Biochemist: The target is bacterial glycine cleavage system H protein.

Its sequence: MSYPDDRKYTDTHEWVIFDPEEATIGITDYAAHQLGELVYLELPDVGDRIEAGSECGVVESVKAANDVIAPISGEVTEINIAAVEEPKKVNDDPHGSGWLIKIKPDKPEQMRDLNNAAAYEELLGEE

The starting minibinder: SERERREARISLTDILFELLVEKWELSIMIEESGSGEDVEFLEREKAEVERGIAEVQEMIAELD

Predicted starting complex, target first:
Amino acid sequence: MSYPDDRKYTDTHEWVIFDPEEATIGITDYAAHQLGELVYLELPDVGDRIEAGSECGVVESVKAANDVIAPISGEVTEINIAAVEEPKKVNDDPHGSGWLIKIKPDKPEQMRDLNNAAAYEELLGEE
Amino acid sequence: SERERREARISLTDILFELLVEKWELSIMIEESGSGEDVEFLEREKAEVERGIAEVQEMIAELD
């Protein structure tokens, strides 16, 4: 699969579209396929602070549950209520309308630690 | 070709992210400095970074 080139990716299969005023976070198509159809999302509250490298949410299928690991630190400004109400939306469009969290970044230098699309595709091929 | 355009978008997006981080860092340094000659220098540096951001964004937009 050719992954979108407008964002960066973690080694734990999260993506982030970065802007200094608002970053958007979700899980990759790879993560969504590994889990199967999602039935439950646990996301932070608006106003919570998340820390890069730490859990900021949970995605759960009938088969498994995975932590969502924050790619960068910041304050949560929005959560995807539509996805919380219907988790299958994450499976249907994980890189678009299936986004999870929006934040105001407060340590944007953390973007330097993340993979571009080519590096992420290479990571997936190493399995 | 599509492959060449994608490679260019990835490279330009990497450059864009670095410039956005640099702009943020300069903004913080300006806030912490208050006023004086140090602020004037930092504002000039920030303006150059902002120009670079605009140029890279335009290049990305032209790649479709």

Structural biologist: All structures and binding effects here are computed predictions, presumably reasonable but not measured.

Biochemist: The first round changes the binder's arginine 6 to lysine and aspartate 14 to serine. Does it still hold the target as well?

Structural biologist: No, it is predicted to hold far less well. Arg6 hydrogen-bonds to target Ser2 and the Tyr3 backbone and pairs with Glu121, while Asp14 hydrogen-bonds to target Asn116. The shorter replacements may not reach, and the variant has no reliable placement.

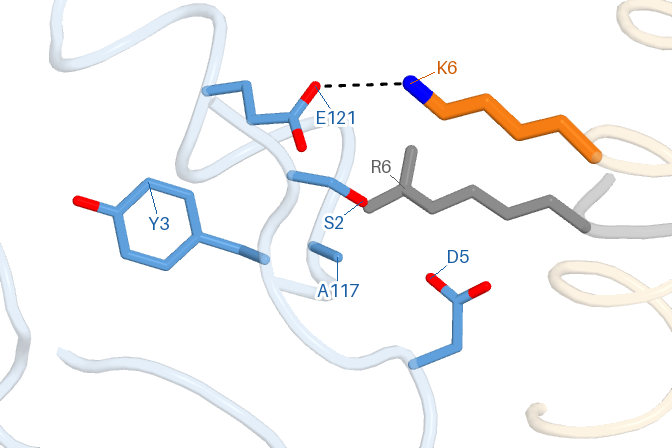
Arginine 6 to lysine near target Ser2, Tyr3 and Glu121, with the old side chain gray, the new orange and the target blue. Throughout, dashed lines are the polar contacts of just the one model drawn; the description keeps to bonds found in a majority of the models.

Biochemist: Would arginine 9 to leucine be a gain or a loss?

Structural biologist: A predicted loss. Arg9 lies against target Asp5 in a salt bridge. Leucine cannot supply that charge, which may explain why docking becomes uncertain.

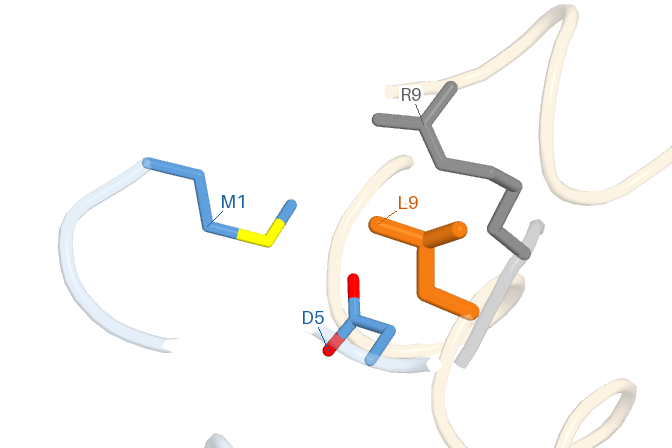
Arginine 9 to leucine near target Met1 and Asp5.

Biochemist: Does isoleucine 10 to valine weaken binding?

Structural biologist: Yes, in the prediction. Ile10 rests against target Asp5 and Asn116. Valine, a carbon smaller, probably fills that space less well, though its placement is unclear.

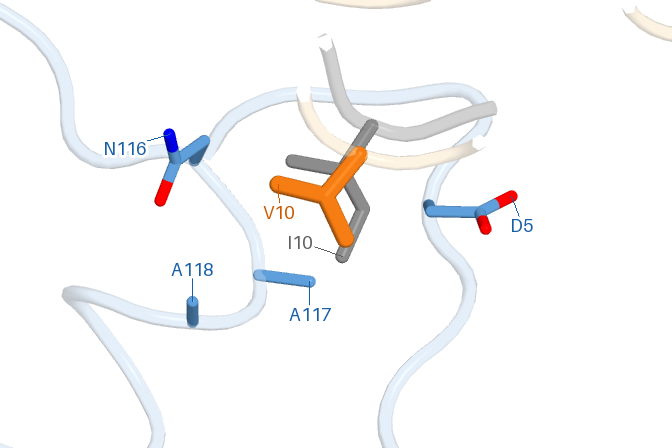
Isoleucine 10 to valine near target Asp5 and Asn116.

Biochemist: What happens with aspartate 14 to histidine plus tryptophan 24 to phenylalanine?

Structural biologist: Binding probably deteriorates sharply, and no convincing complex emerges. Histidine may disturb the hydrogen bond to target Asn116, and phenylalanine may cover target Asp106 and Pro108 less fully. Either could be responsible.

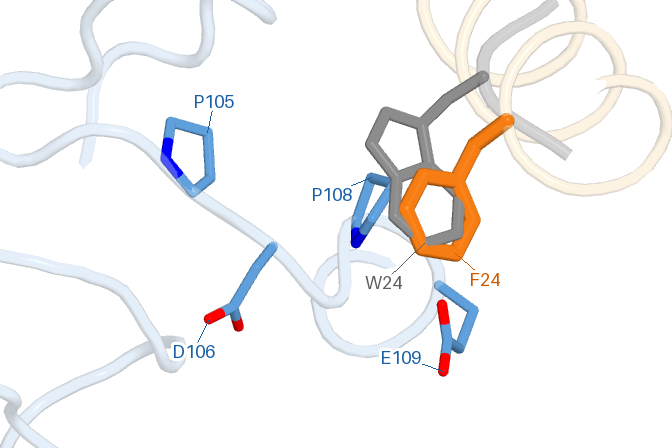
Tryptophan 24 to phenylalanine near target Asp106 and Pro108.

Biochemist: Is the effect of aspartate 64 to glutamine positive, negative, or null?

Structural biologist: Positive for predicted affinity, so this becomes the parent sequence for further edits. Neither residue steadily touches the target. Binder Thr13 gains a hydrogen bond to the target's Asp5 backbone, but the contacts don't explain how this distant edit helps.

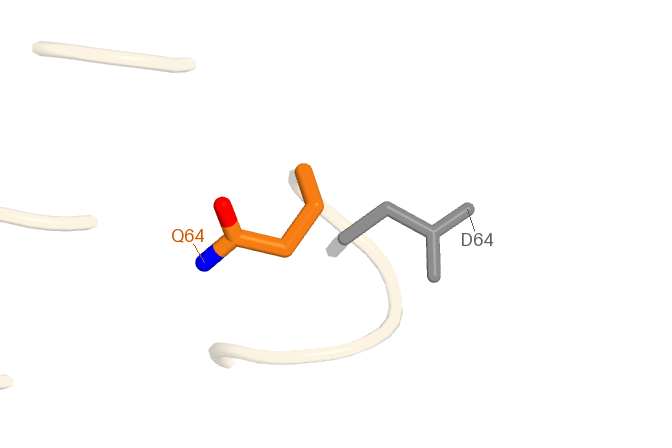
Aspartate 64 to glutamine, with no target residue nearby.

Biochemist: With arginine 9 to valine, does the binder hold on as well as before?

Structural biologist: No, its modelled hold is much weaker, with no dependable pose. Valine, like leucine, cannot form the salt bridge to target Asp5, and its branching may also strain the helix.

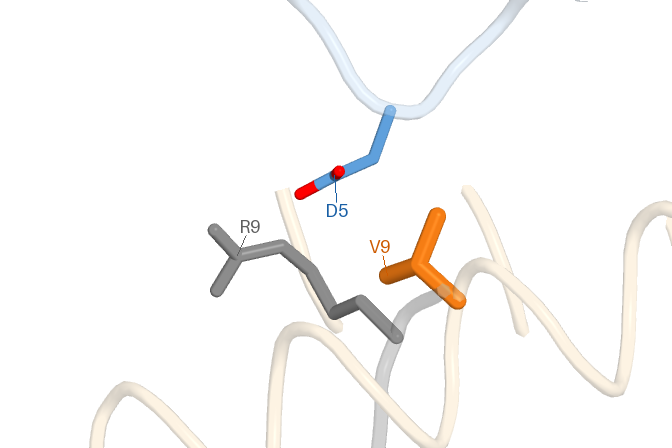
Arginine 9 to valine near target Asp5.

Biochemist: Would isoleucine 10 to glutamate be a gain or a loss?

Structural biologist: A large predicted loss, leaving the docking unresolved. A hydrophobic contact gives way to a negative charge that target Asp5 probably repels.

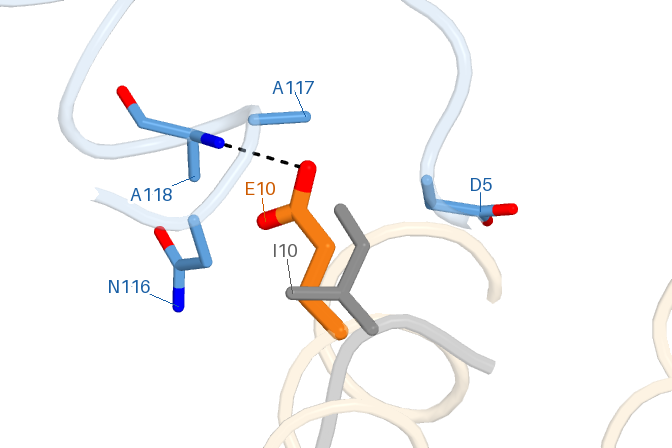
Isoleucine 10 to glutamate near target Asp5 and Asn116.

Biochemist: Do aspartate 38 to arginine and glutamine 64 to aspartate weaken binding?

Structural biologist: Yes, they are expected to. Neither position has a lasting target contact before or after, so contacts offer no explanation. Undoing the helpful edit at 64 may contribute.

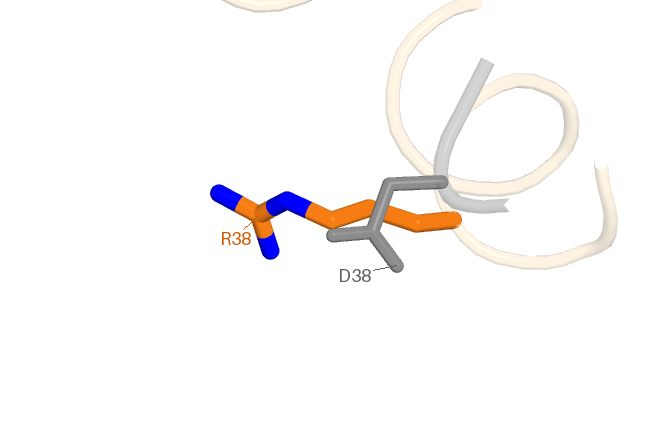
Aspartate 38 to arginine, with no target residue nearby.

Biochemist: What happens with arginine 6 to histidine and isoleucine 10 to valine?

Structural biologist: Binding probably falls steeply, and the binder cannot be placed reliably. Short, mostly neutral histidine seems a poor substitute for arginine's links to target Tyr3 and Glu121, and Val10 is already unfavorable alone.

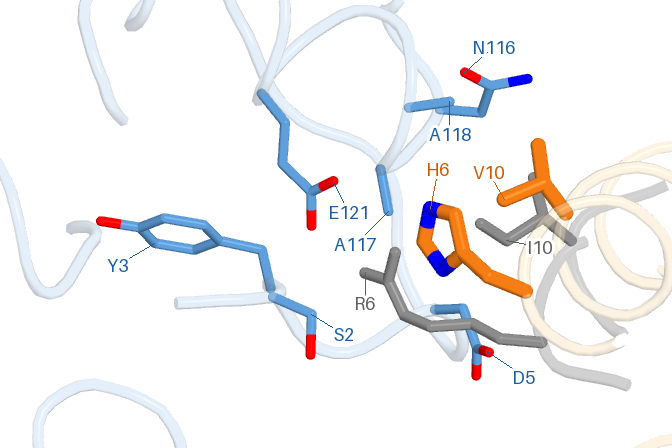
Arginine 6 to histidine and isoleucine 10 to valine near target Tyr3, Asp5, Asn116 and Glu121.

Biochemist: Is tryptophan 24 to tyrosine positive, negative, or null?

Structural biologist: Roughly null, as computed, so the parent sequence stays. Both rings lie against target Pro20, Asp106 and Pro108. Tyrosine adds a hydrogen bond to the Asp106 backbone, and binder Thr13 now touches target Asp6, without evident net benefit.

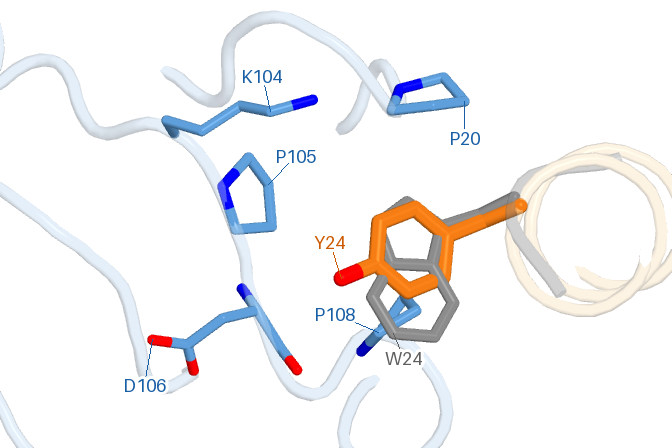
Tryptophan 24 to tyrosine near target Pro20, Asp106 and Pro108.

Biochemist: With arginine 6 to glycine and phenylalanine 17 to proline, is the hold as good?

Structural biologist: No, it is predicted to be far poorer, with no clear binding mode. Glycine cannot reach target Glu121, and proline removes the ring contacting target Arg7, Lys8, Phe18 and Met111. Both also tend to destabilize helices.

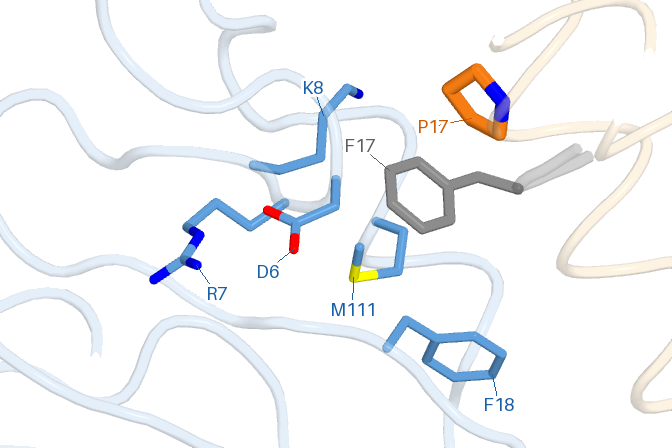
Phenylalanine 17 to proline near target Arg7, Lys8, Phe18 and Met111.

Biochemist: Would lysine 23 to aspartate with isoleucine 28 to glutamine be a gain or a loss?

Structural biologist: A predicted gain, and both enter the parent sequence. They sit on the binding helix, but neither position steadily contacts the target before or after, so the cause is unclear.

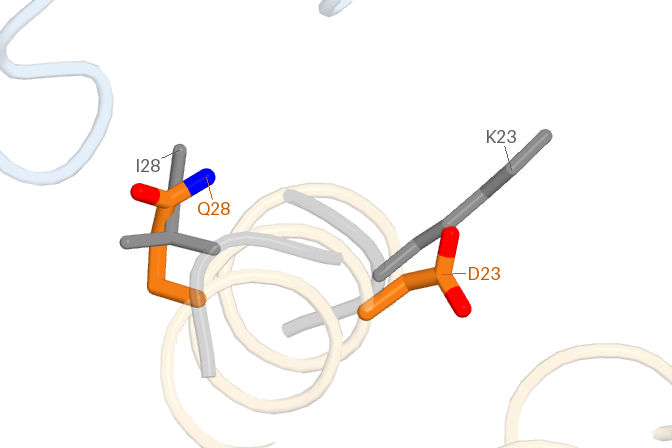
Lysine 23 to aspartate and isoleucine 28 to glutamine, with no target residue nearby.

Biochemist: Do isoleucine 10 to phenylalanine and leucine 20 to methionine weaken binding?

Structural biologist: Yes, greatly, by prediction. Ile10 fits against target Asp5, Asn116 and Ala118, where a ring may be too bulky. Methionine may suit target Phe18 and Pro20 less well than Leu20 does. Without a trustworthy pose, both ideas are tentative.

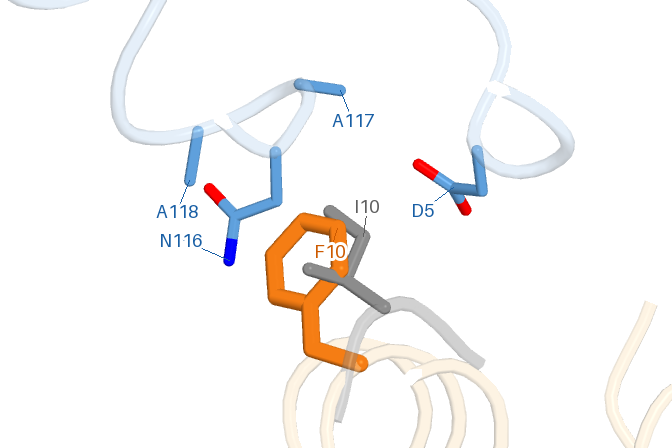
Isoleucine 10 to phenylalanine near target Asp5, Asn116 and Ala118.

Biochemist: What happens when isoleucine 10 to phenylalanine comes with tryptophan 24 to glutamate?

Structural biologist: Binding probably deteriorates badly, and placement is again uncertain. Besides possible crowding at 10, glutamate replaces the ring against target Pro108 and brings negative charge near target Asp106. Neither pairing isolates the effect of Phe10.

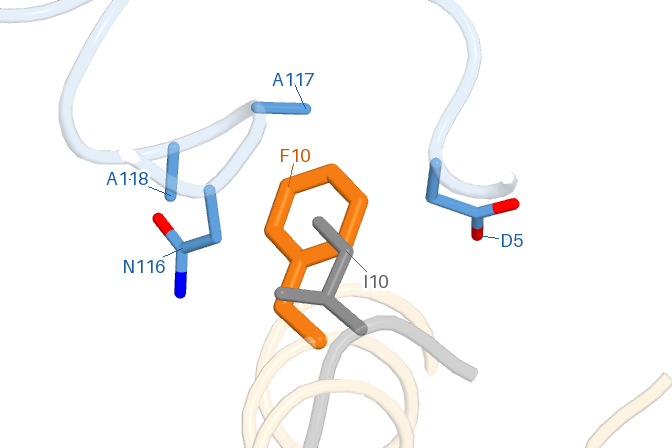
Isoleucine 10 to phenylalanine beside target Asp5, Asn116, Ala117 and Ala118.

Biochemist: Is arginine 9 to histidine with leucine 20 to arginine positive, negative, or null?

Structural biologist: Strongly negative in the prediction, with no settled complex. Histidine likely gives up the salt bridge to target Asp5, while arginine brings charge to the hydrophobic patch of target Phe18 and Pro20.

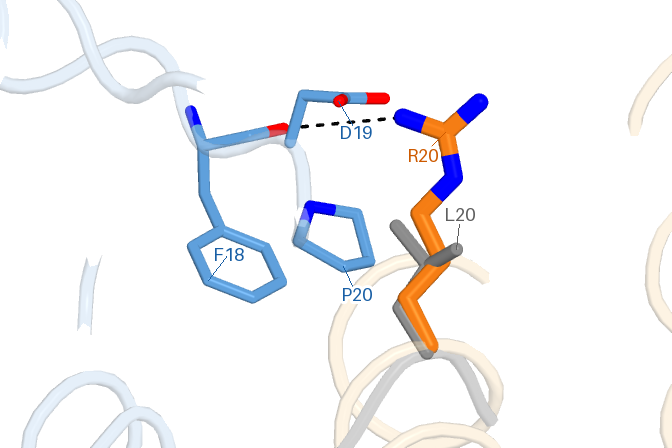
Leucine 20 to arginine near target Phe18, Asp19 and Pro20.

Biochemist: With phenylalanine 17 to tyrosine and tryptophan 24 to leucine, does the binder hold on as well?

Structural biologist: Yes, and far better, as modelled, so both join the parent sequence. Tyr17 keeps the ring's contacts with target Lys8, Phe18 and Met111, trades Arg7 for Asp6, and hydrogen-bonds to the Asp6 and Phe18 backbones. Its hydroxyl plausibly anchors the ring in a way phenylalanine cannot.

Leu24 keeps target Pro108, leaves Asp106, and meets Phe18, Pro20 and Pro105, a nonpolar surface suited to leucine. Elsewhere, binder Asp14 gains a salt bridge to target Lys8, and binder Val21 and Asp23 reach target Met111 and Pro20, respectively. Binder Glu18 loses its packing against target Arg112 but keeps the salt bridge. Neither edit can take the credit alone.

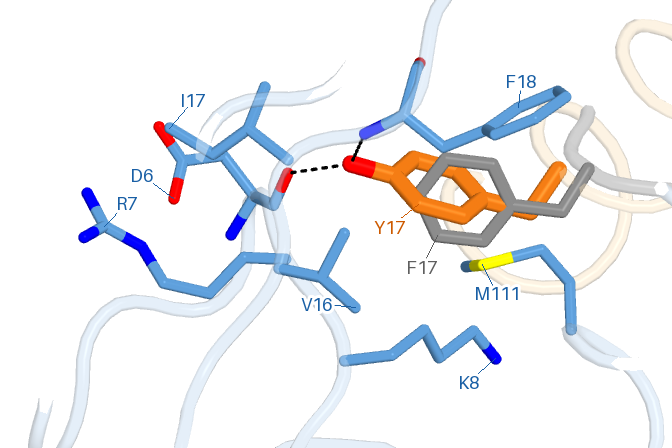
Phenylalanine 17 to tyrosine near target Asp6, Lys8, Phe18 and Met111.

Biochemist: Would arginine 6 to methionine and glutamate 18 to methionine be a gain or a loss?

Structural biologist: A large computed loss. Arg6 bonds to the target's Tyr3 backbone and pairs with Asp5 and Glu121, while Glu18 pairs with target Arg112. Neither methionine keeps a steady contact, suggesting that charge matters at one or both sites. Binder Arg9 and Asp23 also lose packing, though Val21 gains target Phe18.

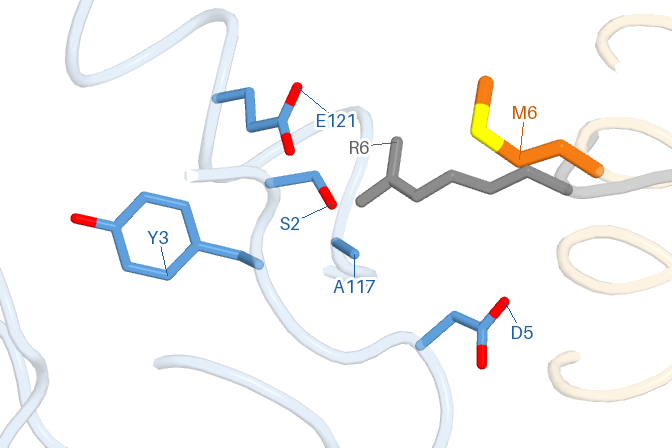
Arginine 6 to methionine near target Tyr3, Asp5 and Glu121.

Biochemist: Do isoleucine 10 to alanine and tyrosine 17 to valine weaken binding?

Structural biologist: Yes, the predicted drop is large. Ala10 only grazes target Asp5, and Val17 retains just target Lys8, without the backbone hydrogen bonds. Binder Arg6 loses its polar links too. Both replacements seem too small, and new packing by binder Thr13, Val21 and Glu25 does not compensate.

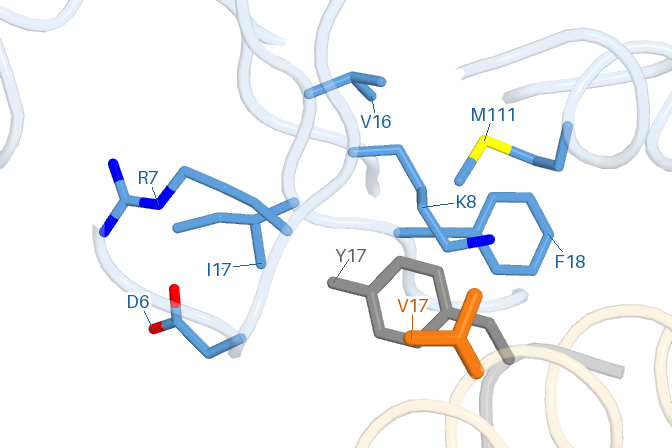
Tyrosine 17 to valine near target Asp6, Lys8, Phe18 and Met111.

Biochemist: Which design comes out best?

Structural biologist: The one carrying Tyr17, Asp23, Leu24, Gln28 and Gln64. It is predicted to bind far better than the start, with a confidently modelled interface in which Gln28 also hydrogen-bonds to the target's Asp106 backbone.

Its sequence: SERERREARISLTDILYELLVEDLELSQMIEESGSGEDVEFLEREKAEVERGIAEVQEMIAELQ

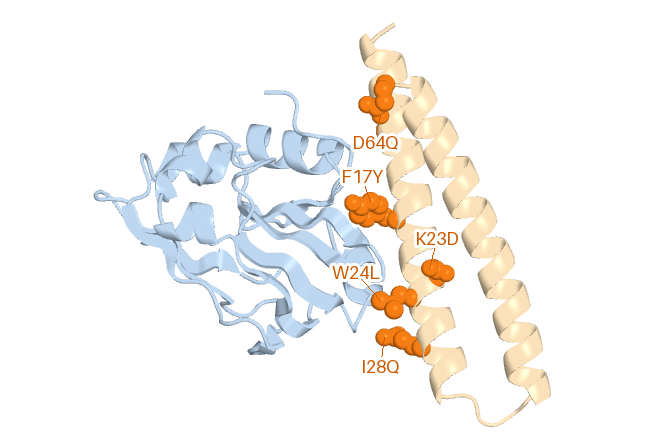
The final complex, with the target pale blue, the binder pale orange and the changed side chains as orange spheres.

Biochemist: What does this target want from a binder?

Structural biologist: The predictions favor one helix combining charge pairs with close packing. Arginines at 6 and 9 face the acidic patch of target Asp5 and Glu121. Binder Asp14 meets target Lys8 and Asn116, and binder Glu18 and Glu25 meet target Arg112. Position 10 prefers isoleucine to valine or glutamate.

The best-supported combination puts tyrosine at 17, bonding to the target backbone, and leucine at 24, which joins binder Leu20 and Val21 over target Phe18, Met111 and the nearby prolines. The predictions argue against removing the arginines and against shrinking position 10 or making it acidic. From paired edits only, they also disfavor a ring at 10, losing the ring at 17, and charge at 20 or 24.